# A nanobody against a Bacillus hypothetical protein

The surface covered here is a stretch of beta strands and neighboring loops on a hypothetical protein from Bacillus. It mixes aromatic and aliphatic side chains with acidic and basic ones. The binder is a nanobody, whose binding loops are called CDR1, CDR2 and CDR3. All structures and outcomes below are model predictions, and none comes from an experiment.

Target sequence: MKKTLAISAITLALTGMGASSSFASSENVSVSPEKVLQSKAAKVNGDGFIVGQYFNLQNGEVSRPLEHKKDADLRISITNKSTGGVHWYLKDPSGRVIAQGDLAKDRTSNITHKKLTAGNYQLRVVSDINGTGSIYIGARTLE

Starting nanobody: QVQLVESGGGLVQPGRSLRLSCAASGYTLSRGVNAWYRQAPGKQRELVASIYREGATNYADSVKGRFTISRDNGKNTVYLQMNSLKPEDTAVYYCNVRGLDYWGQGTQVTVSS

The two are predicted to dock like this:
Amino acid sequence: MKKTLAISAITLALTGMGASSSFASSENVSVSPEKVLQSKAAKVNGDGFIVGQYFNLQNGEVSRPLEHKKDADLRISITNKSTGGVHWYLKDPSGRVIAQGDLAKDRTSNITHKKLTAGNYQLRVVSDINGTGSIYIGARTLE
Amino acid sequence: QVQLVESGGGLVQPGRSLRLSCAASGYTLSRGVNAWYRQAPGKQRELVASIYREGATNYADSVKGRFTISRDNGKNTVYLQMNSLKPEDTAVYYCNVRGLDYWGQGTQVTVSS
């Protein structure tokens, strides 16, 4: 049973402002040992996993599709290991920006976006300074 | 509510100059990364130049040294100075805030003898 990642209604994602909140969460909806043993065909990264890796900035930005497979909360983590500040944008499947924020060098944003419809979202991260380096992007569909 | 209006396009001979403007209303351009894109008939839209929030600039290789992006924060306007124009610069030019879905209508630039 997954779910603890959708603990509270985080309204910060609904403001659309350049929120600098970083809800660093050490909780992950990683598959419990018993859930991992349920099926060898199940993904090693657990239920609702979308992405979890570093990406290099190219031309001062990185953009990632986020396949959110069911109507549920969507947790997104961003860690900025680039040379300067960045601004991130979350677009819904229609291309509308539904959340955004600033993220300083070496900081992490960790936001649960409440009650999003299923679909293909896009996260775009744009350097404030034509920076180089990498951005960690993690995303998981919760329940 | 947000409007971006491009202007300054036209028909010019190779080697001449044009200056494009992008005036914004409903959005403060200095709060984002501003860019010029262009799209020639039958081609994908491509990034031409960016001006970043802290003033750094970046250019496509095909225009570097000929084009200059600048921003006037008091007029909430971004410019593209295009010098030494070539026929391959012919396209519709759009301004955009990178990361957002705010696009202008575009302005046609045609470089032909």

Residues are numbered sequentially along each chain, without an antibody numbering scheme. Each trial makes its replacements in the running best nanobody and is compared with it.

## CDR1 and CDR2

Trial 1 makes Gly32Tyr in CDR1 and Ala56Ser in CDR2. The starting design cannot be placed reliably on the target, so neither old residue has known partners. Predicted binding rises, and both replacements are carried forward. Tyr32 grazes target Leu14, Tyr89 and Gln100, while Ser56 brushes target Ile129. The added ring may help seat the loop, though such light contacts explain little.

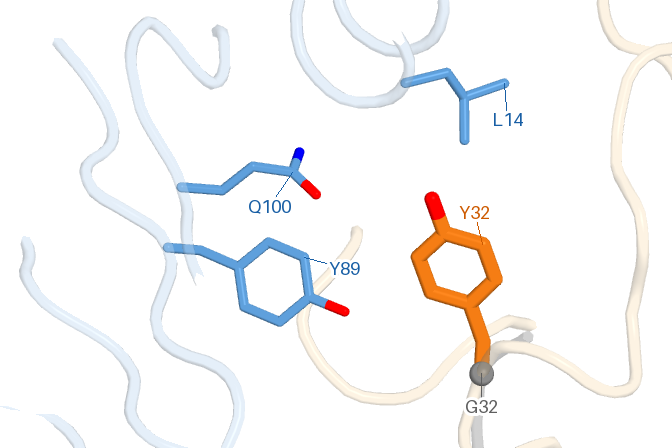
Gly32Tyr near target Leu14, Tyr89 and Gln100, with the old binder laid onto the new pose; close-ups show old side chains gray, new ones orange and target residues blue. Here and below, any dashes link polar atoms that lie close in one sampled model; a bond that most other predictions lack is treated as absent in the text.

Trial 2 makes Tyr52Phe and Glu54Ser in CDR2. Tyr52 lies against target Asp128, Ile129 and Asn130, hydrogen bonding to the last, and Glu54 rests on Ile129. The predicted effect is favorable, and both are kept. The binder shifts, Phe52 adds target Gly60 to the same packing partners, and Ser54 hydrogen bonds to the Asp128 backbone through both its main chain and side chain. Ser56 also bonds to the Ile129 backbone. A small, neutral serine plausibly approaches this acidic loop more easily than glutamate.

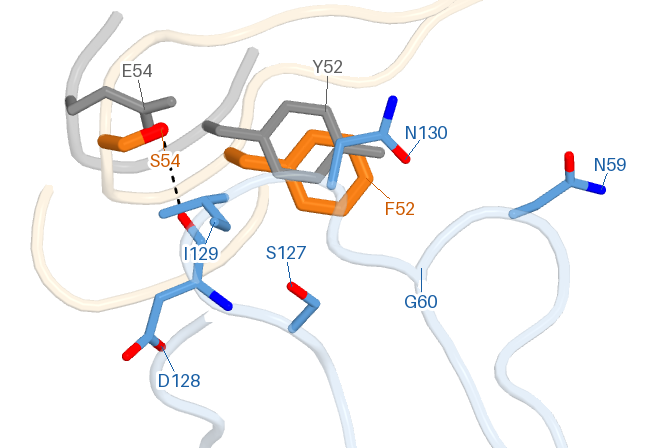
Tyr52Phe and Glu54Ser with target Gly60, Asp128, Ile129 and Asn130.

Trial 3 makes Phe52Pro, replacing the ring that rests on target Gly60, Asp128, Ile129 and Asn130. The binding outlook is likely strongly negative, and Phe52 stays. The variant has no dependable placement. Proline offers less packing surface and constrains the backbone, either of which could unseat CDR2.

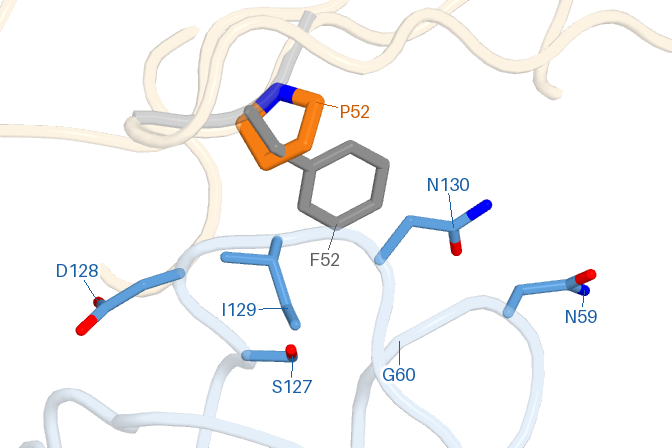
Phe52Pro laid onto the earlier pose, near target Gly60, Asp128, Ile129 and Asn130.

## The strand face and the Asp128 loop

Trial 4 makes Arg31Leu in CDR1 and Gly99Val in CDR3. Arg31 has no consistent partner, and Gly99 only skims target Tyr89, Lys91, Val97, Arg124 and Val126. The interface is predicted to become much stronger, and both replacements join the running best. Val99 packs against target Tyr89 and Arg124, and its backbone hydrogen bonds to Lys91; the Leu31 backbone bonds to Tyr89. In CDR2, Arg53 trades its packing and backbone bond with target Asp128 for packing on His87. Valine probably fills space that glycine leaves empty, but its share of the gain is not isolated.

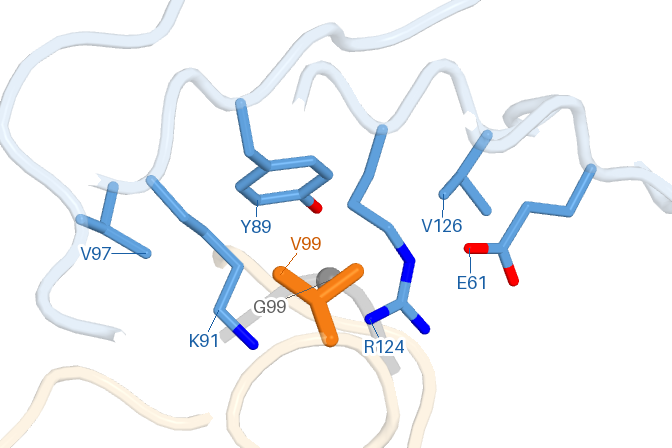
Gly99Val among target Tyr89, Lys91, Val97, Arg124 and Val126.

Trial 5 makes Phe52Trp and Arg53Leu in CDR2. Phe52 sits on target Asp128, Ile129 and Asn130; Arg53 packs and hydrogen bonds with target His87 and forms salt bridges with Asp102 and Asp128. The pair reduces predicted affinity and is set aside. Trp52 reaches target Gly60 and Val126 but leaves Asp128. Leu53 packs on His87 and Asp128 and bonds to the latter backbone to backbone. The extra packing may not repay the lost salt bridges.

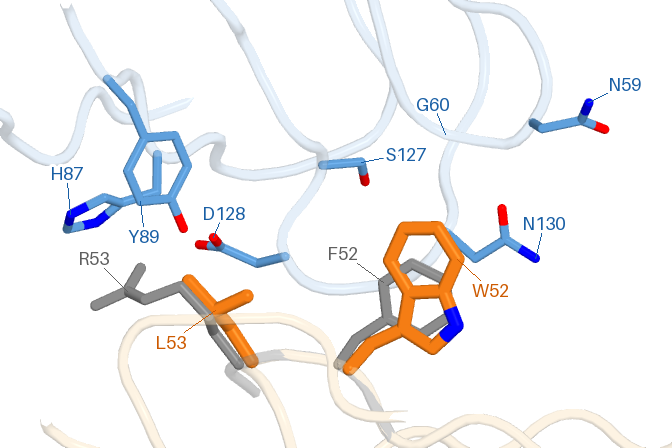
Phe52Trp and Arg53Leu with target Gly60, His87, Asp128 and Asn130.

Trial 6 makes Phe52Val in CDR2 and Asp101Trp in CDR3. Phe52 covers target Asp128 through Asn130, and Asp101 forms salt bridges with target Lys91 and Arg124. The pair likely disfavors complex formation strongly and is dropped. No trustworthy pose emerges. Losing either the ring or the negative charge could be responsible.

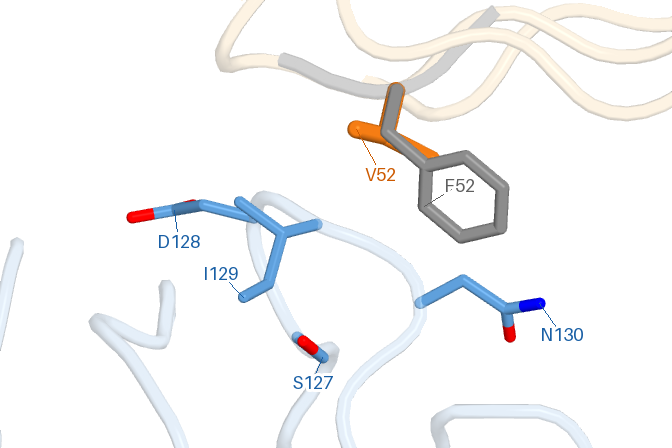
Phe52Val laid onto the earlier pose, near target Ser127, Asp128, Ile129 and Asn130.

## CDR3 and its neighbors

Trial 7 makes Arg98Ile in CDR3. Arg98 forms a salt bridge with target Glu61 and a hydrogen bond to the Asn59 backbone. Predicted binding drops sharply, so arginine stays. The binder moves, and Ile98 has only a bond from its backbone to target Arg124. This lone replacement suggests that arginine's charge and reach help hold CDR3 in place.

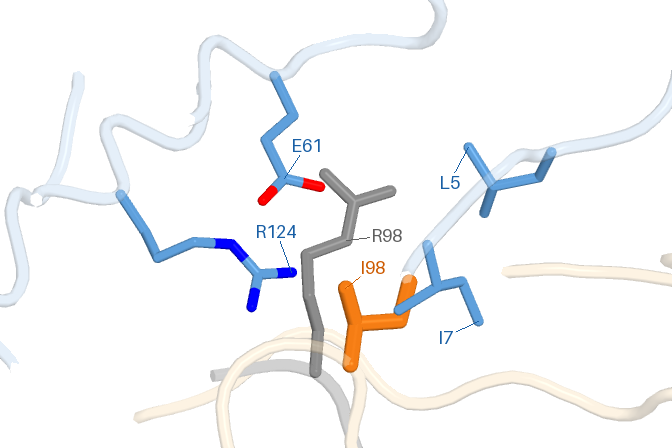
Arg98Ile, with the old binder laid onto the new pose, near target Glu61 and Arg124.

Trial 8 makes Val33Tyr in CDR1 and Asp101Glu in CDR3. Val33 lightly touches target Val126, and Asp101 pairs with target Lys91 and Arg124. The predicted effect is strongly unfavorable, and neither is kept. Glu101 retains the salt bridges, while Tyr33 packs on Val126 and hydrogen bonds to target Glu61. However, binder Phe52 moves off Asp128 and Ile129 toward Gly60 and Val126, and binder Arg98 loses its bond to Asn59. The added bulk may displace these neighbors.

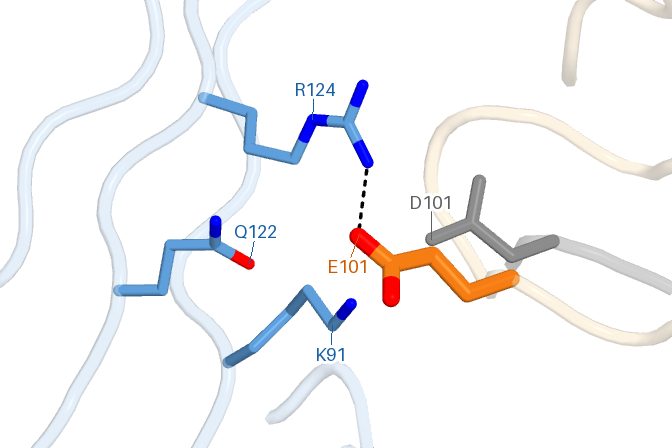
Asp101Glu with target Lys91, Gln122 and Arg124.

Trial 9 makes Ser54Asn in CDR2 and Arg98Tyr in CDR3. Ser54 packs on target Asp128 and bonds to its backbone, while Arg98 engages target Asn59 and Glu61. The outlook is likely strongly negative, leaving the running best unchanged. Asn54 keeps the main-chain bond but lacks serine's side-chain bond. Tyr98 packs and hydrogen bonds with Glu61 without pairing its charge. As with isoleucine, the missing salt bridge may matter, though position 54 could contribute.

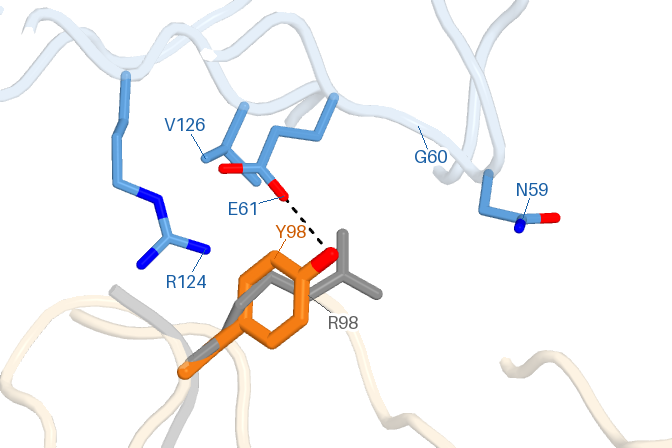
Arg98Tyr with target Asn59, Gly60, Glu61 and Arg124.

## Around target Tyr89

Trial 10 makes Leu31Arg and Tyr32Gly, restoring the starting CDR1. The Leu31 backbone bonds to target Tyr89, and Tyr32 packs on that ring and hydrogen bonds to target Gln100. The interface is predicted to become much weaker, so the pair is discarded. The pose changes, both new residues merely graze Tyr89, and binder Phe52 and Ser54 lose their packing on Asp128. CDR1's hold on Tyr89 seems to help position CDR2 too.

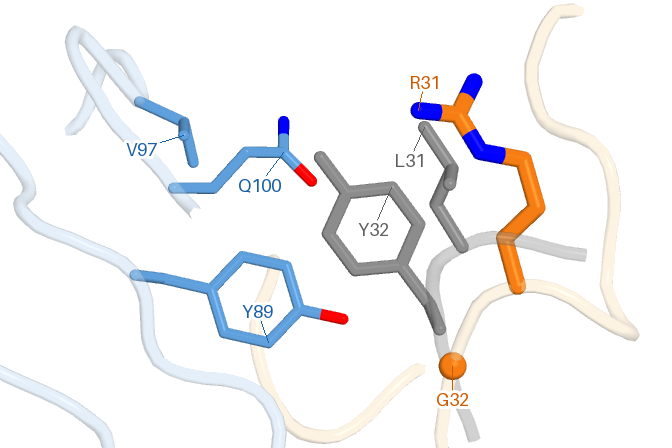
Tyr32Gly and Leu31Arg with target Tyr89, Val97 and Gln100.

Trial 11 makes Tyr32Thr in CDR1 and Leu100Tyr in CDR3. Tyr32 contacts target Tyr89 and Gln100, whereas Leu100 just brushes target Val97. The pair reduces predicted affinity and is not retained. Thr32 hydrogen bonds to Tyr89, and Tyr100 packs on Tyr89 and Val97, but the Leu31 backbone bond and CDR2 packing on Asp128 disappear. A ring supplied from CDR3 may not fully substitute for the one in CDR1.

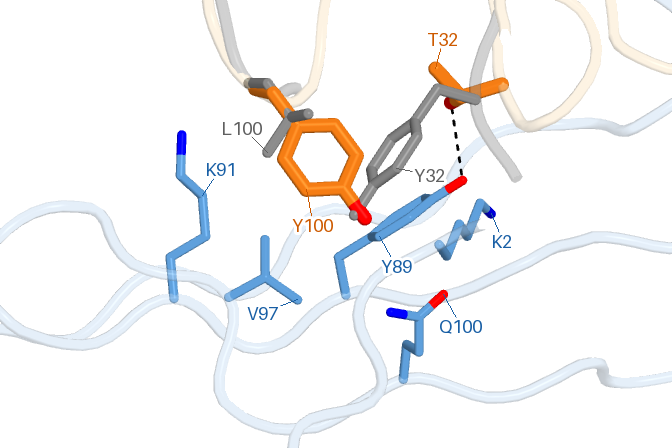
Leu100Tyr and Tyr32Thr with target Tyr89, Lys91, Val97 and Gln100.

Trial 12 makes Leu31Met in CDR1, where the leucine backbone hydrogen bonds to target Tyr89. This likely favors complex formation, and Met31 enters the running best. It makes the same backbone bond, so the contacts do not explain the gain.

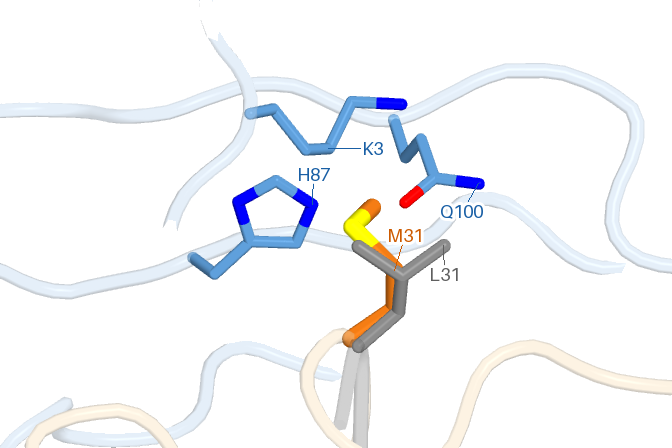
Leu31Met, with the old binder laid onto the new pose, near target Lys3, His87 and Gln100.

Trial 13 makes Tyr32Lys in CDR1 and Ser56Asp in CDR2. Tyr32 rests on target Tyr89, and Ser56 on target Ile129. Predicted binding drops steeply, and both are rejected. Asp56 still meets Ile129, but the binder shifts, Lys32 scarcely reaches Tyr89, and Met31 loses its backbone bond. The missing ring is again a plausible cause, as is a new negative charge near target Asp128.

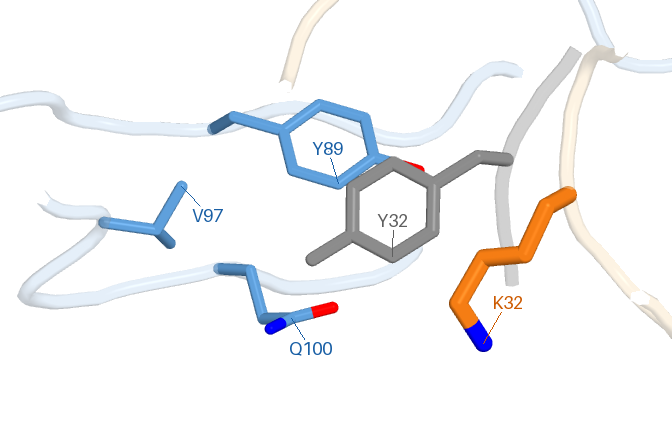
Tyr32Lys with target Tyr89, Val97 and Gln100.

## The Lys91 and Arg124 patch

Trial 14 makes Ser56Lys in CDR2 and Val99Leu in CDR3. Ser56 touches target Ile129; Val99 packs on target Tyr89 and Arg124, with its backbone bonded to Lys91. The predicted effect is strongly unfavorable, and neither is carried forward. The complex cannot be modelled with confidence. Either larger side chain might crowd its site.

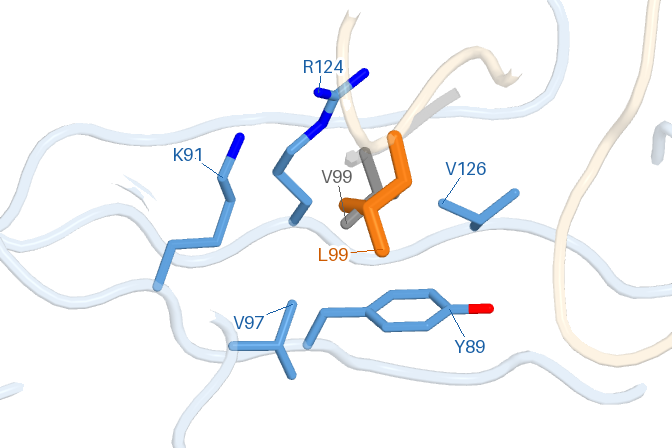
Val99Leu with target Tyr89, Lys91, Val97 and Arg124.

Trial 15 makes Val99Ile and Leu100Glu in CDR3. Val99 sits against target Tyr89, Lys91 and Arg124, and Leu100 skims target Val97. The outlook is likely strongly negative, so the running best stands. Placement is again uncertain. Isoleucine may be too large, or glutamate may suit the nonpolar Val97 poorly.

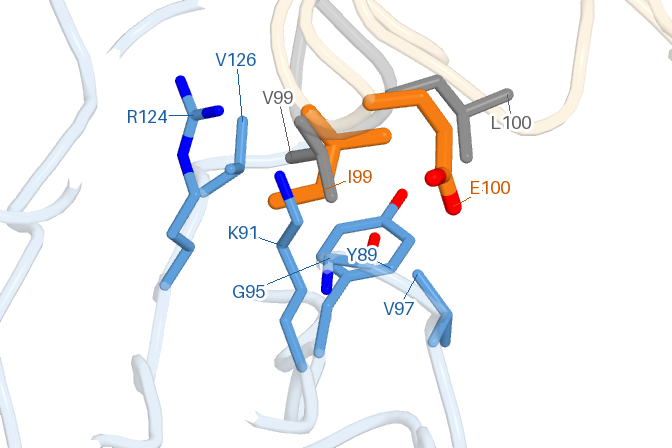
Val99Ile and Leu100Glu with target Tyr89, Lys91, Val97 and Arg124.

Trial 16 makes Val99Asp and Asp101Pro in CDR3. Val99 supplies packing on target Tyr89 and Arg124, and Asp101 the salt bridges to Lys91 and Arg124. The interface is predicted to become much weaker, and both are dropped. No reliable pose is found. Moving the acid to position 99 probably sacrifices nonpolar packing, and proline may also distort the loop.

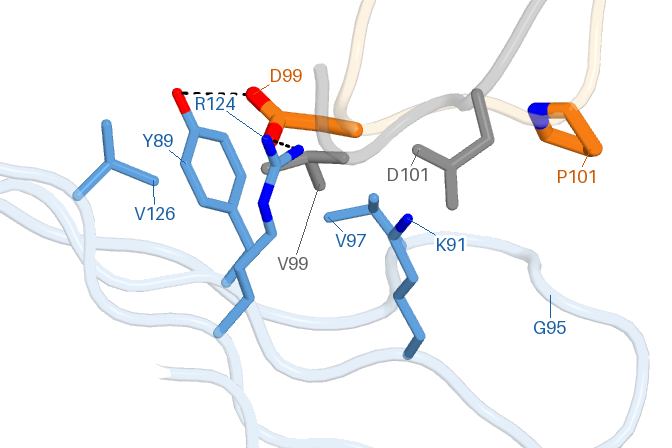
Val99Asp and Asp101Pro with target Tyr89, Lys91 and Arg124.

## The His87 and Asp102 patch

Trial 17 makes Arg53Asn in CDR2. Arg53 packs and hydrogen bonds with target His87 and forms salt bridges with Asp102 and Asp128. The replacement greatly reduces predicted affinity, so arginine stays. Asn53 packs and hydrogen bonds with Asp128 alone, while binder Phe52 loses Ile129 and Ser54 loses its packing on Asp128. Like leucine, asparagine is shorter and uncharged, which probably leaves the acidic patch poorly matched.

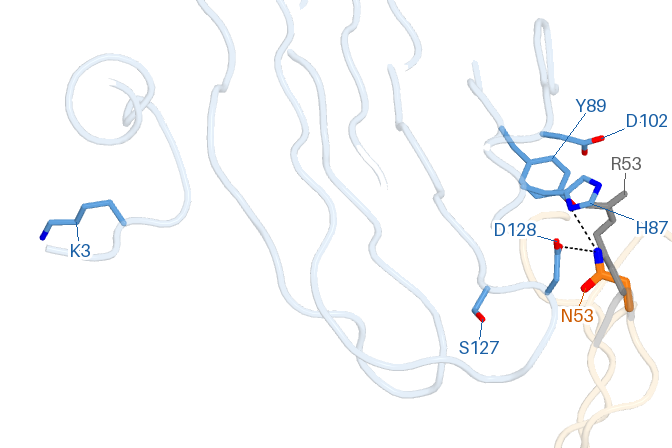
Arg53Asn with target His87, Asp102 and Asp128.

## The resulting design

The overall best comes from trial 12 and carries Arg31Met, Gly32Tyr, Tyr52Phe, Glu54Ser, Ala56Ser and Gly99Val. It has a confidently modelled interface and is predicted to bind far better than the start.

Final nanobody: QVQLVESGGGLVQPGRSLRLSCAASGYTLSMYVNAWYRQAPGKQRELVASIFRSGSTNYADSVKGRFTISRDNGKNTVYLQMNSLKPEDTAVYYCNVRVLDYWGQGTQVTVSS

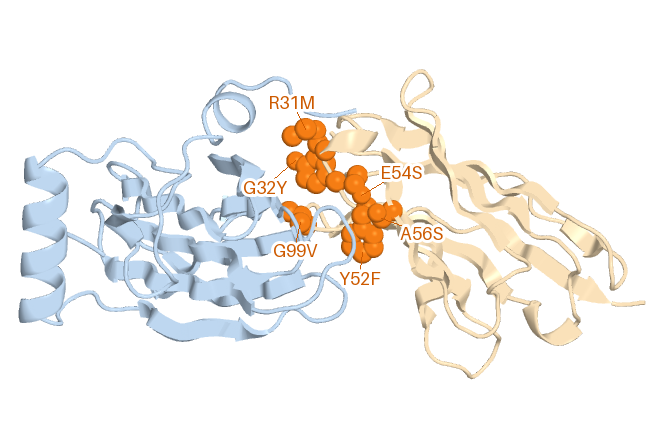
The whole final complex, with the target pale blue, the binder pale orange and side chains that differ from the start as orange spheres.

## What the target wants

The predictions favor complementary charges at distinct sites: binder Arg53 against target His87, Asp102 and Asp128, binder Arg98 against Glu61 and the Asn59 backbone, and binder Asp101 against Lys91 and Arg124. Both arginines are supported by single replacements, whereas Asp101 is only changed alongside other residues.

Around target Tyr89, the predictions favor an aromatic Tyr32 and a compact, nonpolar Val99, with methionine preferred to leucine at position 31. On the target's Asp128 loop, they favor Phe52 for packing and small, neutral serines at 54 and 56. Most of these preferences rest on paired replacements.

The predictions argue against proline at 52 and uncharged residues at 53 or 98. Less directly, they discourage losing the ring at 32, adding bulk at 33 or 99, and placing a charge at 56. New contacts alone are a poor guide, since several variants gain them while giving up others and are predicted to bind less well.